Interviewer: The target is a bacterial protein, a putative pre-16S rRNA nuclease, and the binder is an antibody Fv with a heavy chain (HC) and a light chain (LC), each numbered sequentially from its own first residue.
Target sequence: MRLLGLDYGTRRIGVAVSDELAITAQSLCVIVRKTTAADLDKIAGIARERGVSAIVIGYPRRLDGTEGVECERVMRFAGCLESRCGLPVIVWDERFTTRDAEALLLEADMSRKKRKKVIDRVAAALILQGYMDSIKDTPTASRTGDEDS
Starting HC and LC: VH: DVQLQESGPSLVKPSQTLSLTCSVTGDSMSSGSWSWIRKFPGNRLEYMGYVFPSGFPRYNPSLKSRISITRDTSKNQYYLDLNSVTTEDTATYYCANGGLEYWGQGTLVTVSA VL: DIVLTQSPATLSVTPGNSVSLSCRASQSIEDNLHWYQQKSHESPRLLIKFASERESGIPSRFSGSGSGTDFTLSINSVETEDFGMYFCQQHALGRSTFGGGTKLEIK

Co-folded model of the target and the binder:
């Protein structure tokens, strides 16, 4: 069961892919956004080529748990993506992905600037890895992106 | 060319289950998701839900307690079951692909005593 | 829920003239707005996807514009085959909605 991970940004979409057993995520590429239709076509092509069974997309809640306009944009893109790819799209709360990665990098004594650069370069892989790690444990409501708090 | 065709009863009594079949030709059901939509008298369209090739469905929340969408990939068919119908469920029912690019011809289902 | 409001409800036009149909979203949906035509006794047909992208096989007299909350379908030089219902539609994960429709009829 291979998964695709997406970091949906305003100018770029980061793409990651898992191994066939969904254990390890790796960065794959970055899509420079054009039209929505072109972006969806490119993701659909990658998903078909890699034989993925589901797509995980980051859900950018604010740190206090509230939703902004970016969350609504993700939900719309995910809906179009499900229609275009015919694959389930799972939203994953980015607060938990960024926090876990930052905590690890703090233990490595990295400066704030260095930590941000590392996270920005691999955000899609961190999103995908966070989701895959969560399905090995007992699920909680906060990991599905449905939580309002 | 992808073709979809609805089949099933044109008349259903209140409190019964409305059951429809969509037959898909020209594409495999494994290629994407497959939808049900209905059009009420007065031209209002309502998106009902869809099913993935795996059998996982997504439903319009307004119908969640009454709707079931299932599929049989070996027959290249998918199905709508709408439970506990009332006269307000009288509509033309359409099947369509997930992107709503290809639609069936529609089948009118009347709910009446 | 995102509400799509179409106006006018009915539009009467003489063939050869041009028309514009309006769809307004209750909140920004960017370019995620699609237009369908439904003639009598036919199924809906996709005309325009993503606000402005004409579907293959759709005549060039059909065009779409807008983004955010306000969208327009334009038909340049209406032909007799164009009469029928027009719907706008948006799709988001977990919910898809249609506008109430505009009936285009011969004047």
């Amino acid at each position: 069961m291979r998964l695709l991970g997406l970091d949906y940004g305003t100018r770029r979409i980061g793409v990651a892919v898992s191994d066939e057993l969904a254990i390890t995520a790796q960065s794959l590429c970055v899509i420079v956004r054009k039209t929505t239709a072109a972006d969806l076509d490119k993701i659909a092509g990658i998903a078909r080529e890699r034989g993925v069974s589901a797509i995980v997309i980051g859900y950018p809640r604010r740190l206090d748990g509230t939703e902004g306009v970016e969350c609504e944009r993700v939900m719309r893109f995910a809906g179009c993506l499900e229609s275009r790819c015919g694959l389930p799209v799972i939203v994953w709360d980015e607060r938990f992905t960024t926090r876990d990665a930052e905590a690890l990098l703090l233990e490595a004594d990295m400066s704030r600037k260095k930590r941000k650069k590392v996270i920005d370069r691999v955000a899609a892989a961190l999103i995908l890895q966070g989701y895959m790690d969560s399905i090995k444990d007992t699920p909680t409501a906060s990991r599905t992106g449905d939580e309002d708090s | 060319d992808v073709q979809l065709q609805e089949s099933g009863p044109s008349l259903v009594k209140p409190s019964q289950t409305l059951s429809l079949t969509c037959s898909v030709t020209g594409d495999s059901m494994s290629s994407g998701s497959w939808s049900w939509i209905r059009k009420f008298p007065g031209n209002r369209l309502e998106y009902m839900g869809y099913v993935f090739p795996s059998g996982f469905p997504r439903y319009n929340p307004s119908l969640k307690s009454r709707i079931s969408i299932t599929r049989d990939t070996s027959k290249n068919q998918y199905y709508l079951d709408l439970n506990s119908v009332t006269t307000e469920d009288t509509a033309t029912y359409y099947c369509a692909n997930g992107g709503l690019e290809y639609w069936g011809q529609g089948t009118l289902v009347t709910v009446s005593a | 829920d995102i509400v799509l409001t179409q106006s006018p409800a009915t539009l009467s036009v003489t063939p050869g003239n041009s028309v514009s149909l309006s769809c307004r979203a209750s909140q920004s949906i960017e370019d995620n707005l699609h237009w369908y035509q439904q003639k009598s006794h036919e199924s809906p047909r996709l005309l325009i996807k993503f606000a402005s992208e004409r579907e293959s096989g759709i005549p060039s007299r059909f065009s779409g514009s807008g983004s955010g909350t306000d969208f327009t379908l334009s038909i340049n030089s209406v032909e007799t085959e164009d009469f029928g219902m027009y719907f706008c539609q948006q799709h988001a994960l977990g919910r898809s909605t249609f506008g109430g429709g505009t009936k285009l009829e011969i004047k």
Every structure and every effect on binding discussed here comes from a prediction model's scoring of the interface; none was measured. The first mutant has leucine in place of HC Phe52 and isoleucine in place of LC Leu93. How does it fare?

Designer: It scores far below the starting design, which remains the current lead. HC Phe52, in CDR-H2, packs against target Glu82, Gly86, Leu87 and Pro88. LC Leu93, in CDR-L3, packs on Met75, Ala78, Gly79 and Glu82 and shares a backbone hydrogen bond with Met75. The model cannot place the mutant reliably, so its new contacts can't be read. Leucine's smaller, non-aromatic side chain may fill the Phe52 site poorly, but the two replacements can't be separated.

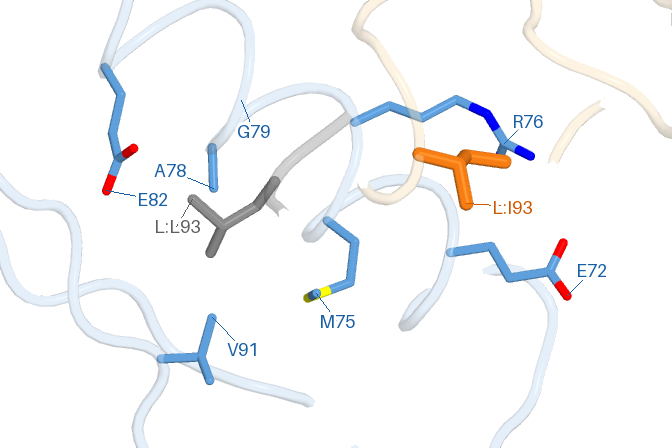
Isoleucine in place of LC Leu93, modelled onto the earlier pose near target Met75, Ala78, Gly79 and Glu82, with the old side chain gray, the new one orange and target residues blue. Dashes in these pictures mark polar contacts in a single prediction; the text counts only contacts that most of the models share.

Interviewer: Next come alanine in place of HC Ser33, valine in place of LC Ile29 and glutamine in place of LC His91.

Designer: This mutant outperforms the starting design in silico, and all three replacements carry forward into a new current lead. LC Gln91, in CDR-L3, forms a hydrogen bond with target Ser83, where histidine only brushed the surface. LC Val29, in CDR-L1, still packs on Arg76, as isoleucine did. HC Ala33, in CDR-H1, keeps a light touch on Gly86 but loses the one on Glu82. Glutamine's polar side chain suits a serine neighbor, which may help, though nothing here isolates its share.

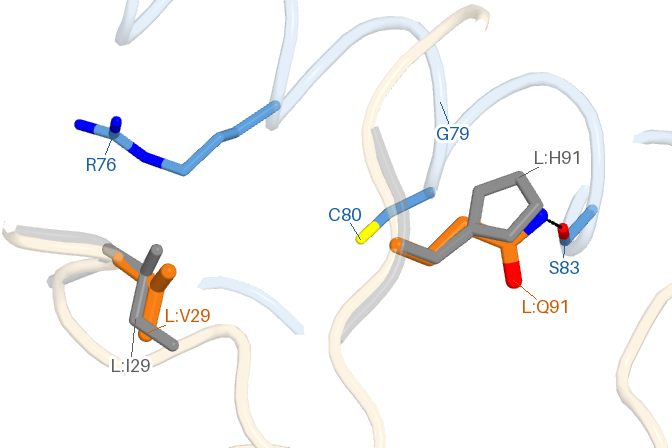
Glutamine in place of LC His91 and valine in place of LC Ile29, near target Arg76, Gly79, Cys80 and Ser83.

Interviewer: On that lead, what does tyrosine in place of HC Phe52 do?

Designer: It is disfavored by the calculation, so phenylalanine stays. Locally the change looks attractive: Tyr52 still packs on target Gly86, Leu87 and Pro88, and it adds hydrogen bonds to Glu82 and to the backbone of Leu87. But the whole binding pose shifts. HC Tyr50 and HC Arg58 lose their packing on Glu82, and HC Gly98 loses its backbone hydrogen bond to Ser83. On the light chain, Asp31 gains a salt bridge with Arg84, and Asn32 gains hydrogen bonds to Ser83 and the backbone of Gly79. The added polar hydroxyl probably disturbs a mostly nonpolar fit, and the new bonds don't make up for it.

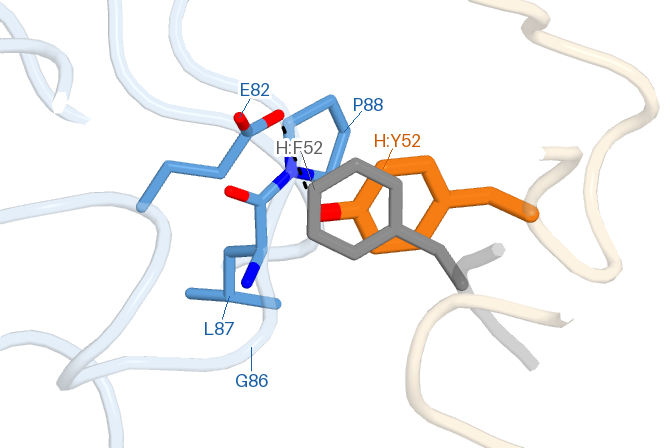
Tyrosine in place of HC Phe52, near target Glu82, Gly86, Leu87 and Pro88.

Interviewer: And phenylalanine in place of HC Tyr59?

Designer: It scores level with the current lead, which is unchanged. Tyr59, also in CDR-H2, only grazes target Ser149, and Phe59 has no steady contact at all. The lost hydroxyl was probably doing little for binding in the model.

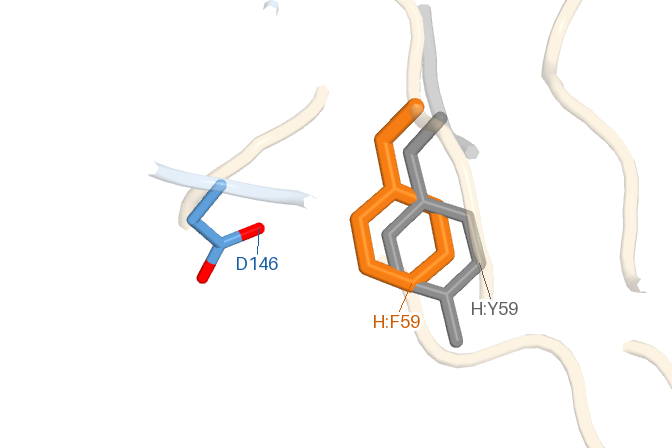
Phenylalanine in place of HC Tyr59, with target Asp146 drawn.

Interviewer: Now a triple mutant: phenylalanine in place of HC Ala33, tyrosine in place of HC Phe52 and histidine in place of HC Arg58.

Designer: It is expected to be a much weaker binder, and the lead stands. In the lead, Arg58 packs on target Glu82, forms a salt bridge with it and hydrogen-bonds to the backbone of Val89. The mutant has no dependable placement, so what replaces those contacts is unknown. Histidine is smaller than arginine and mostly uncharged at neutral pH, so it would probably pair less well with Glu82. Tyr52 scored lower on its own as well, and the effect of Phe33 can't be singled out.

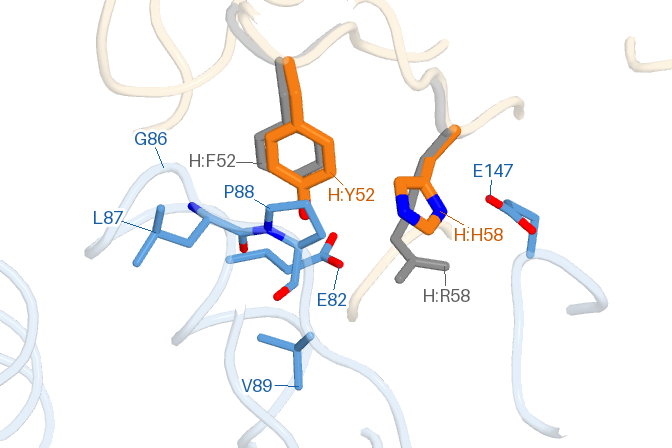
Tyrosine in place of HC Phe52 and histidine in place of HC Arg58, modelled onto the earlier pose near target Glu82, Leu87, Pro88 and Val89.

Interviewer: What about phenylalanine in place of HC Tyr50, tryptophan in place of HC Phe52 and aspartate in place of LC Asn32?

Designer: The calculation strongly disfavors this combination, and none of it is kept. Tyr50, in CDR-H2, both packs on target Glu82 and hydrogen-bonds to it; phenylalanine has no hydroxyl with which to keep that bond. Trp52 is bulkier than the phenylalanine it replaces, and LC Asn32 had been packing on Cys80. Again the model gives no trustworthy pose. The lost hydrogen bond is a plausible contributor, but the blame can't be divided.

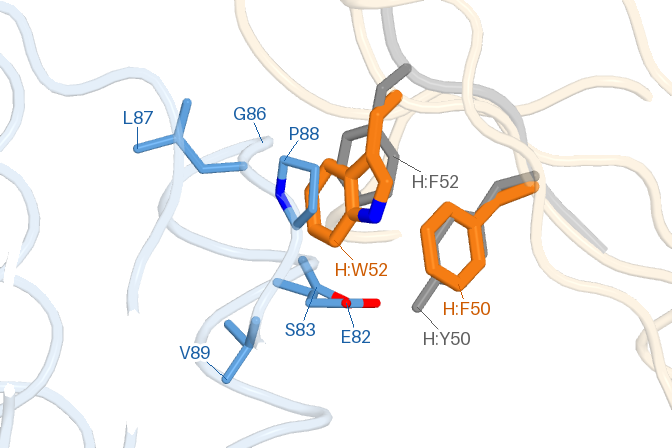
Tryptophan in place of HC Phe52 and phenylalanine in place of HC Tyr50, modelled onto the earlier pose near target Glu82, Gly86, Leu87 and Pro88.

Interviewer: Take lysine in place of HC Arg58, together with alanine in place of LC Glu53.

Designer: This pair underperforms the current lead in silico by a large margin, so both original residues remain. Here the contacts can be read. Lys58 keeps the packing and the salt bridge with target Glu82 but loses the hydrogen bond to the backbone of Val89. LC Ala53, in CDR-L2, gives up a faint touch on Thr35 and Ala37. Positive charge alone may not be enough at position 58, although the light-chain change could also contribute.

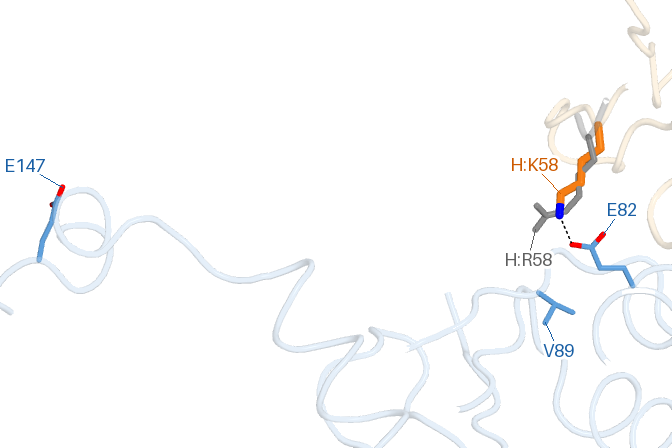
Lysine in place of HC Arg58, near target Glu82, Val89 and Glu147.

Interviewer: Then tyrosine in place of HC Phe56?

Designer: There is no real change in predicted binding, and the lead keeps phenylalanine. Phe56, in CDR-H2, packs on target Pro88 and Glu147; Tyr56 holds on to Pro88 and drops Glu147. Both side chains are aromatic, which may be why the swap is tolerated.

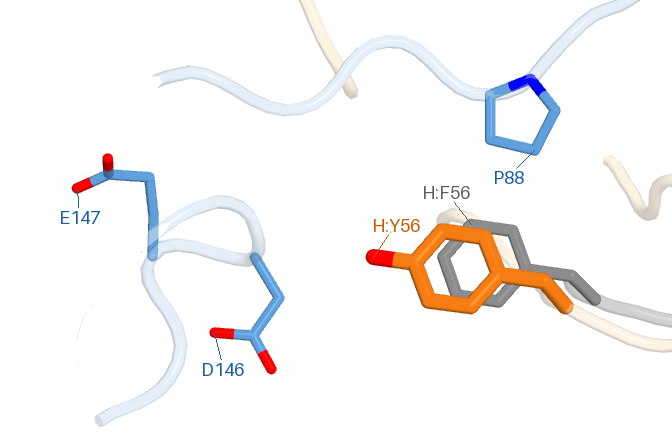
Tyrosine in place of HC Phe56, near target Pro88, Asp146 and Glu147.

Interviewer: Three more together: isoleucine in place of HC Phe56, histidine in place of HC Arg58 and alanine in place of LC Ser28.

Designer: The mutant scores far below the current lead, which is retained. Its pose is too uncertain to show new contacts. What is at stake is Phe56's packing on target Pro88 and Glu147, Arg58's contacts with Glu82 and Val89, and a hydrogen bond from the backbone of LC Ser28, in CDR-L1, to Arg76. Weaker charge pairing by histidine is again a reasonable suspect, but it never appears without other replacements.

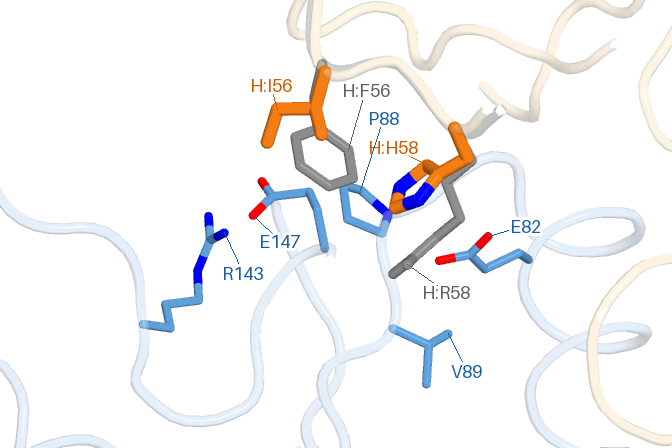
Histidine in place of HC Arg58 and isoleucine in place of HC Phe56, modelled onto the earlier pose near target Glu82, Pro88, Val89 and Glu147.

Interviewer: On the light chain, consider isoleucine in place of Val29, threonine in place of Glu53 and isoleucine in place of Leu93.

Designer: This one is expected to be a weaker binder than the current lead, so all three are dropped. LC Ile29 packs on target Arg76 just as valine does. LC Thr53 loses the slight touch on Thr35 and Ala37. LC Ile93 still packs on Met75, Ala78 and Glu82 but loses Gly79 and the backbone hydrogen bond with Met75. Those losses at position 93 may matter, though the trial doesn't isolate them.

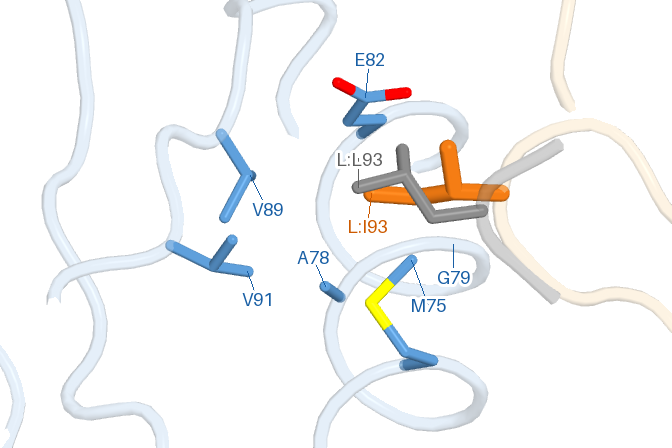
Isoleucine in place of LC Leu93, near target Met75, Ala78, Gly79 and Glu82.

Interviewer: And glycine in place of LC Asp31, serine in place of LC Ala92 and phenylalanine in place of LC Leu93?

Designer: It is disfavored by the calculation, and the lead doesn't move. LC Phe93 actually extends its packing to target Val89 and Val91. Around it, though, Gly31 cannot make the hydrogen bond that Asp31 has with Thr36, and Ser92 no longer packs on Arg76. LC Val29 also loses Arg76, and HC Gly98 its backbone hydrogen bond to Ser83, while HC Gly32 gains a backbone bond with Gly86. Loss of the polar Asp31 side chain is one likely cost among several.

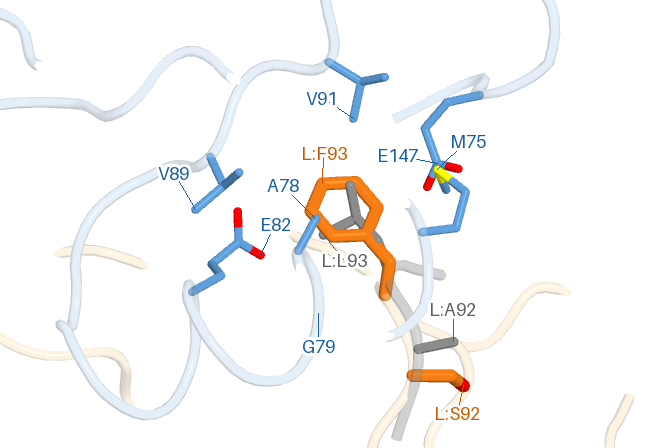
Phenylalanine in place of LC Leu93 and serine in place of LC Ala92, near target Met75, Ala78, Glu82, Val89 and Val91.

Interviewer: How does methionine in place of LC Leu93 do by itself?

Designer: It is on a par with the current lead, so leucine stays. Met93 packs on target Ala78, Gly79, Glu82 and Val89, but loses Met75, including the backbone hydrogen bond. Elsewhere LC Gln91 swaps its hydrogen bond to Ser83 for packing on Cys80, LC Ala92 loses Arg76, and HC Gly98 loses its bond to Ser83. With so much lost, the contacts don't explain the even result.

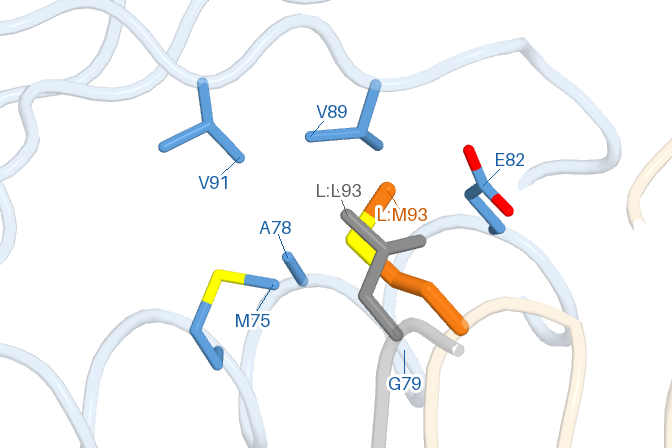
Methionine in place of LC Leu93, near target Met75, Ala78, Gly79, Glu82 and Val89.

Interviewer: Next, glutamate in place of HC Phe56 with isoleucine in place of LC Val29.

Designer: The pair neither gains nor loses noticeably in the calculation, and neither is adopted. HC Glu56 only brushes target Pro88, whereas phenylalanine packs on it and on Glu147. LC Ile29 keeps its packing on Arg76. Position 56 seems to tolerate a polar side chain, unless the two changes offset each other.

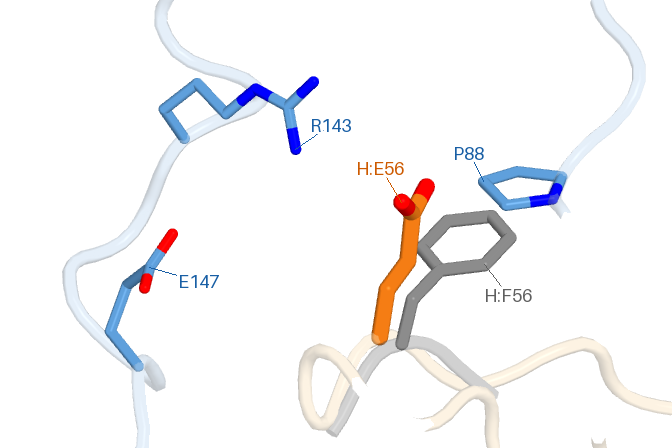
Glutamate in place of HC Phe56, near target Pro88, Arg143 and Glu147.

Interviewer: What of aspartate in place of HC Glu101 and isoleucine in place of LC Leu93?

Designer: It falls far below the current lead in silico, and the lead is kept. HC Glu101, in CDR-H3, has no steady target contact to lose, while LC Leu93 sits in the thick of the interface. The mutant's pose is unreliable, so the contacts don't settle the cause.

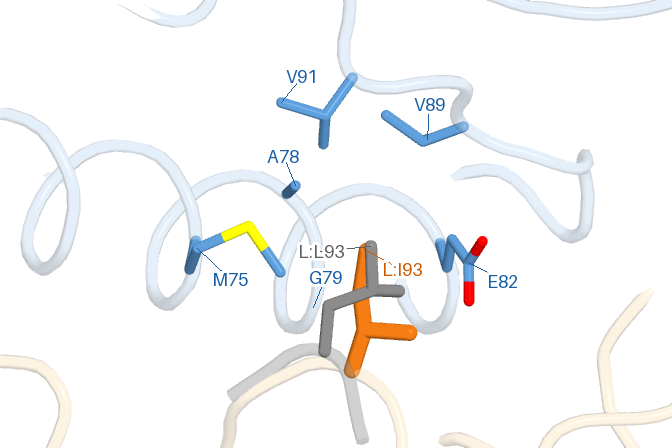
Isoleucine in place of LC Leu93, near target Met75, Ala78, Gly79, Glu82 and Val89.

Interviewer: Now leucine in place of HC Gly98.

Designer: This mutant scores above the current lead and becomes the new one, so Leu98 carries forward. In CDR-H3, Gly98 offered only a backbone hydrogen bond to target Ser83. Leu98 gives that up and packs its side chain on Glu82 and Ser83. Since this is a single replacement, the predicted gain belongs to it, probably because leucine covers surface that glycine leaves bare.

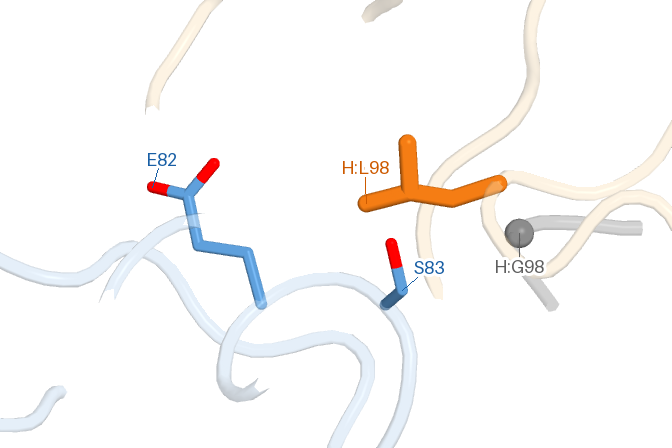
Leucine in place of HC Gly98, near target Glu82 and Ser83.

Interviewer: With Leu98 in place, try glutamate in place of HC Gly99, tyrosine in place of LC Asp31 and aspartate in place of LC Asn32.

Designer: The trio underperforms the current lead in silico and is set aside. HC Glu99 does pack on target Ser83 and Arg84, and LC Asp32 on Arg76 and Cys80. But LC Tyr31 loses the hydrogen bond to Thr36, LC Glu30 its packing on Arg76, and LC Gln91 its packing on Gly79. Losing Asp31's small, charged side chain is a plausible cost, as it was with glycine, yet it changes in company both times.

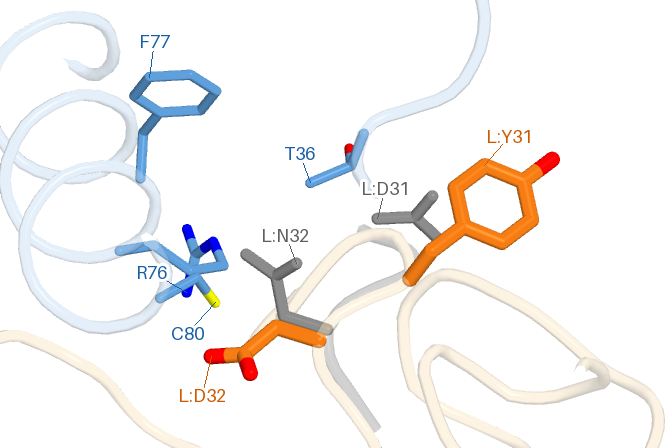
Aspartate in place of LC Asn32 and tyrosine in place of LC Asp31, near target Thr36, Arg76, Phe77 and Cys80.

Interviewer: And threonine in place of LC Asn32 with aspartate in place of LC Ala51?

Designer: It is favored by the calculation over the current lead, and both replacements are adopted. LC Thr32 keeps the packing on target Cys80 and adds Thr36. Its neighbor LC Asp31 now also packs on Thr36 and hydrogen-bonds to that residue's backbone. LC Asp51, in CDR-L2, has no steady target contact, before or after. The tighter grip on Thr36 may explain the gain, but the pair was not tested apart.

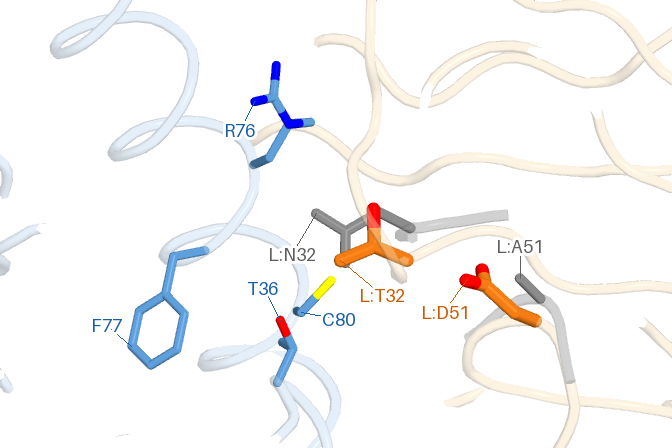
Threonine in place of LC Asn32 and aspartate in place of LC Ala51, near target Thr36, Arg76, Phe77 and Cys80.

Interviewer: No replacements remain to discuss. Which design finishes as the best?

Designer: That last mutant. It carries Ala33 and Leu98 on HC, and Val29, Thr32, Asp51 and Gln91 on LC, and it is predicted to be a far stronger binder than the starting design.
Final HC and LC: VH: DVQLQESGPSLVKPSQTLSLTCSVTGDSMSSGAWSWIRKFPGNRLEYMGYVFPSGFPRYNPSLKSRISITRDTSKNQYYLDLNSVTTEDTATYYCANLGLEYWGQGTLVTVSA VL: DIVLTQSPATLSVTPGNSVSLSCRASQSVEDTLHWYQQKSHESPRLLIKFDSERESGIPSRFSGSGSGTDFTLSINSVETEDFGMYFCQQQALGRSTFGGGTKLEIK

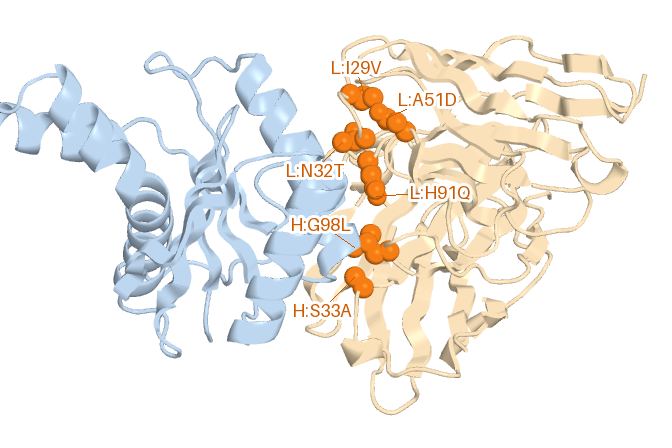
The whole final complex, with the target pale blue, the binder pale orange and the side chains that differ from the start shown as orange spheres.

Interviewer: So what does this target want from a binder?

Designer: The predictions favor a heavy chain built around target Glu82. Tyr50 hydrogen-bonds to it, Arg58 forms a salt bridge with it and also reaches the backbone of Val89, and Leu98 packs beside it. Lysine and histidine at 58 appear only in mutants that score far lower, always with other changes, so keeping arginine is the cautious choice. At 52, phenylalanine is preferred against Gly86, Leu87 and Pro88: tyrosine is worse alone, and leucine and tryptophan appear only in losing combinations. Position 56 is more forgiving, at least of tyrosine.

On the light chain, an acidic side chain suits the basic patch: Glu30, never varied, forms salt bridges with Arg73 and Arg76. Asp31 is worth keeping for Thr36, with threonine beside it at 32, and Gln91 for Ser83. At 93, a flexible nonpolar residue is favored: leucine or methionine serves, whereas isoleucine appears only in losing combinations and phenylalanine in one.

The things to avoid, as far as these predictions go, are weakening the partners of Glu82, adding polarity at HC 52, and giving up Asp31. Several of those lessons rest on grouped replacements, so they are best held as leads to test one at a time.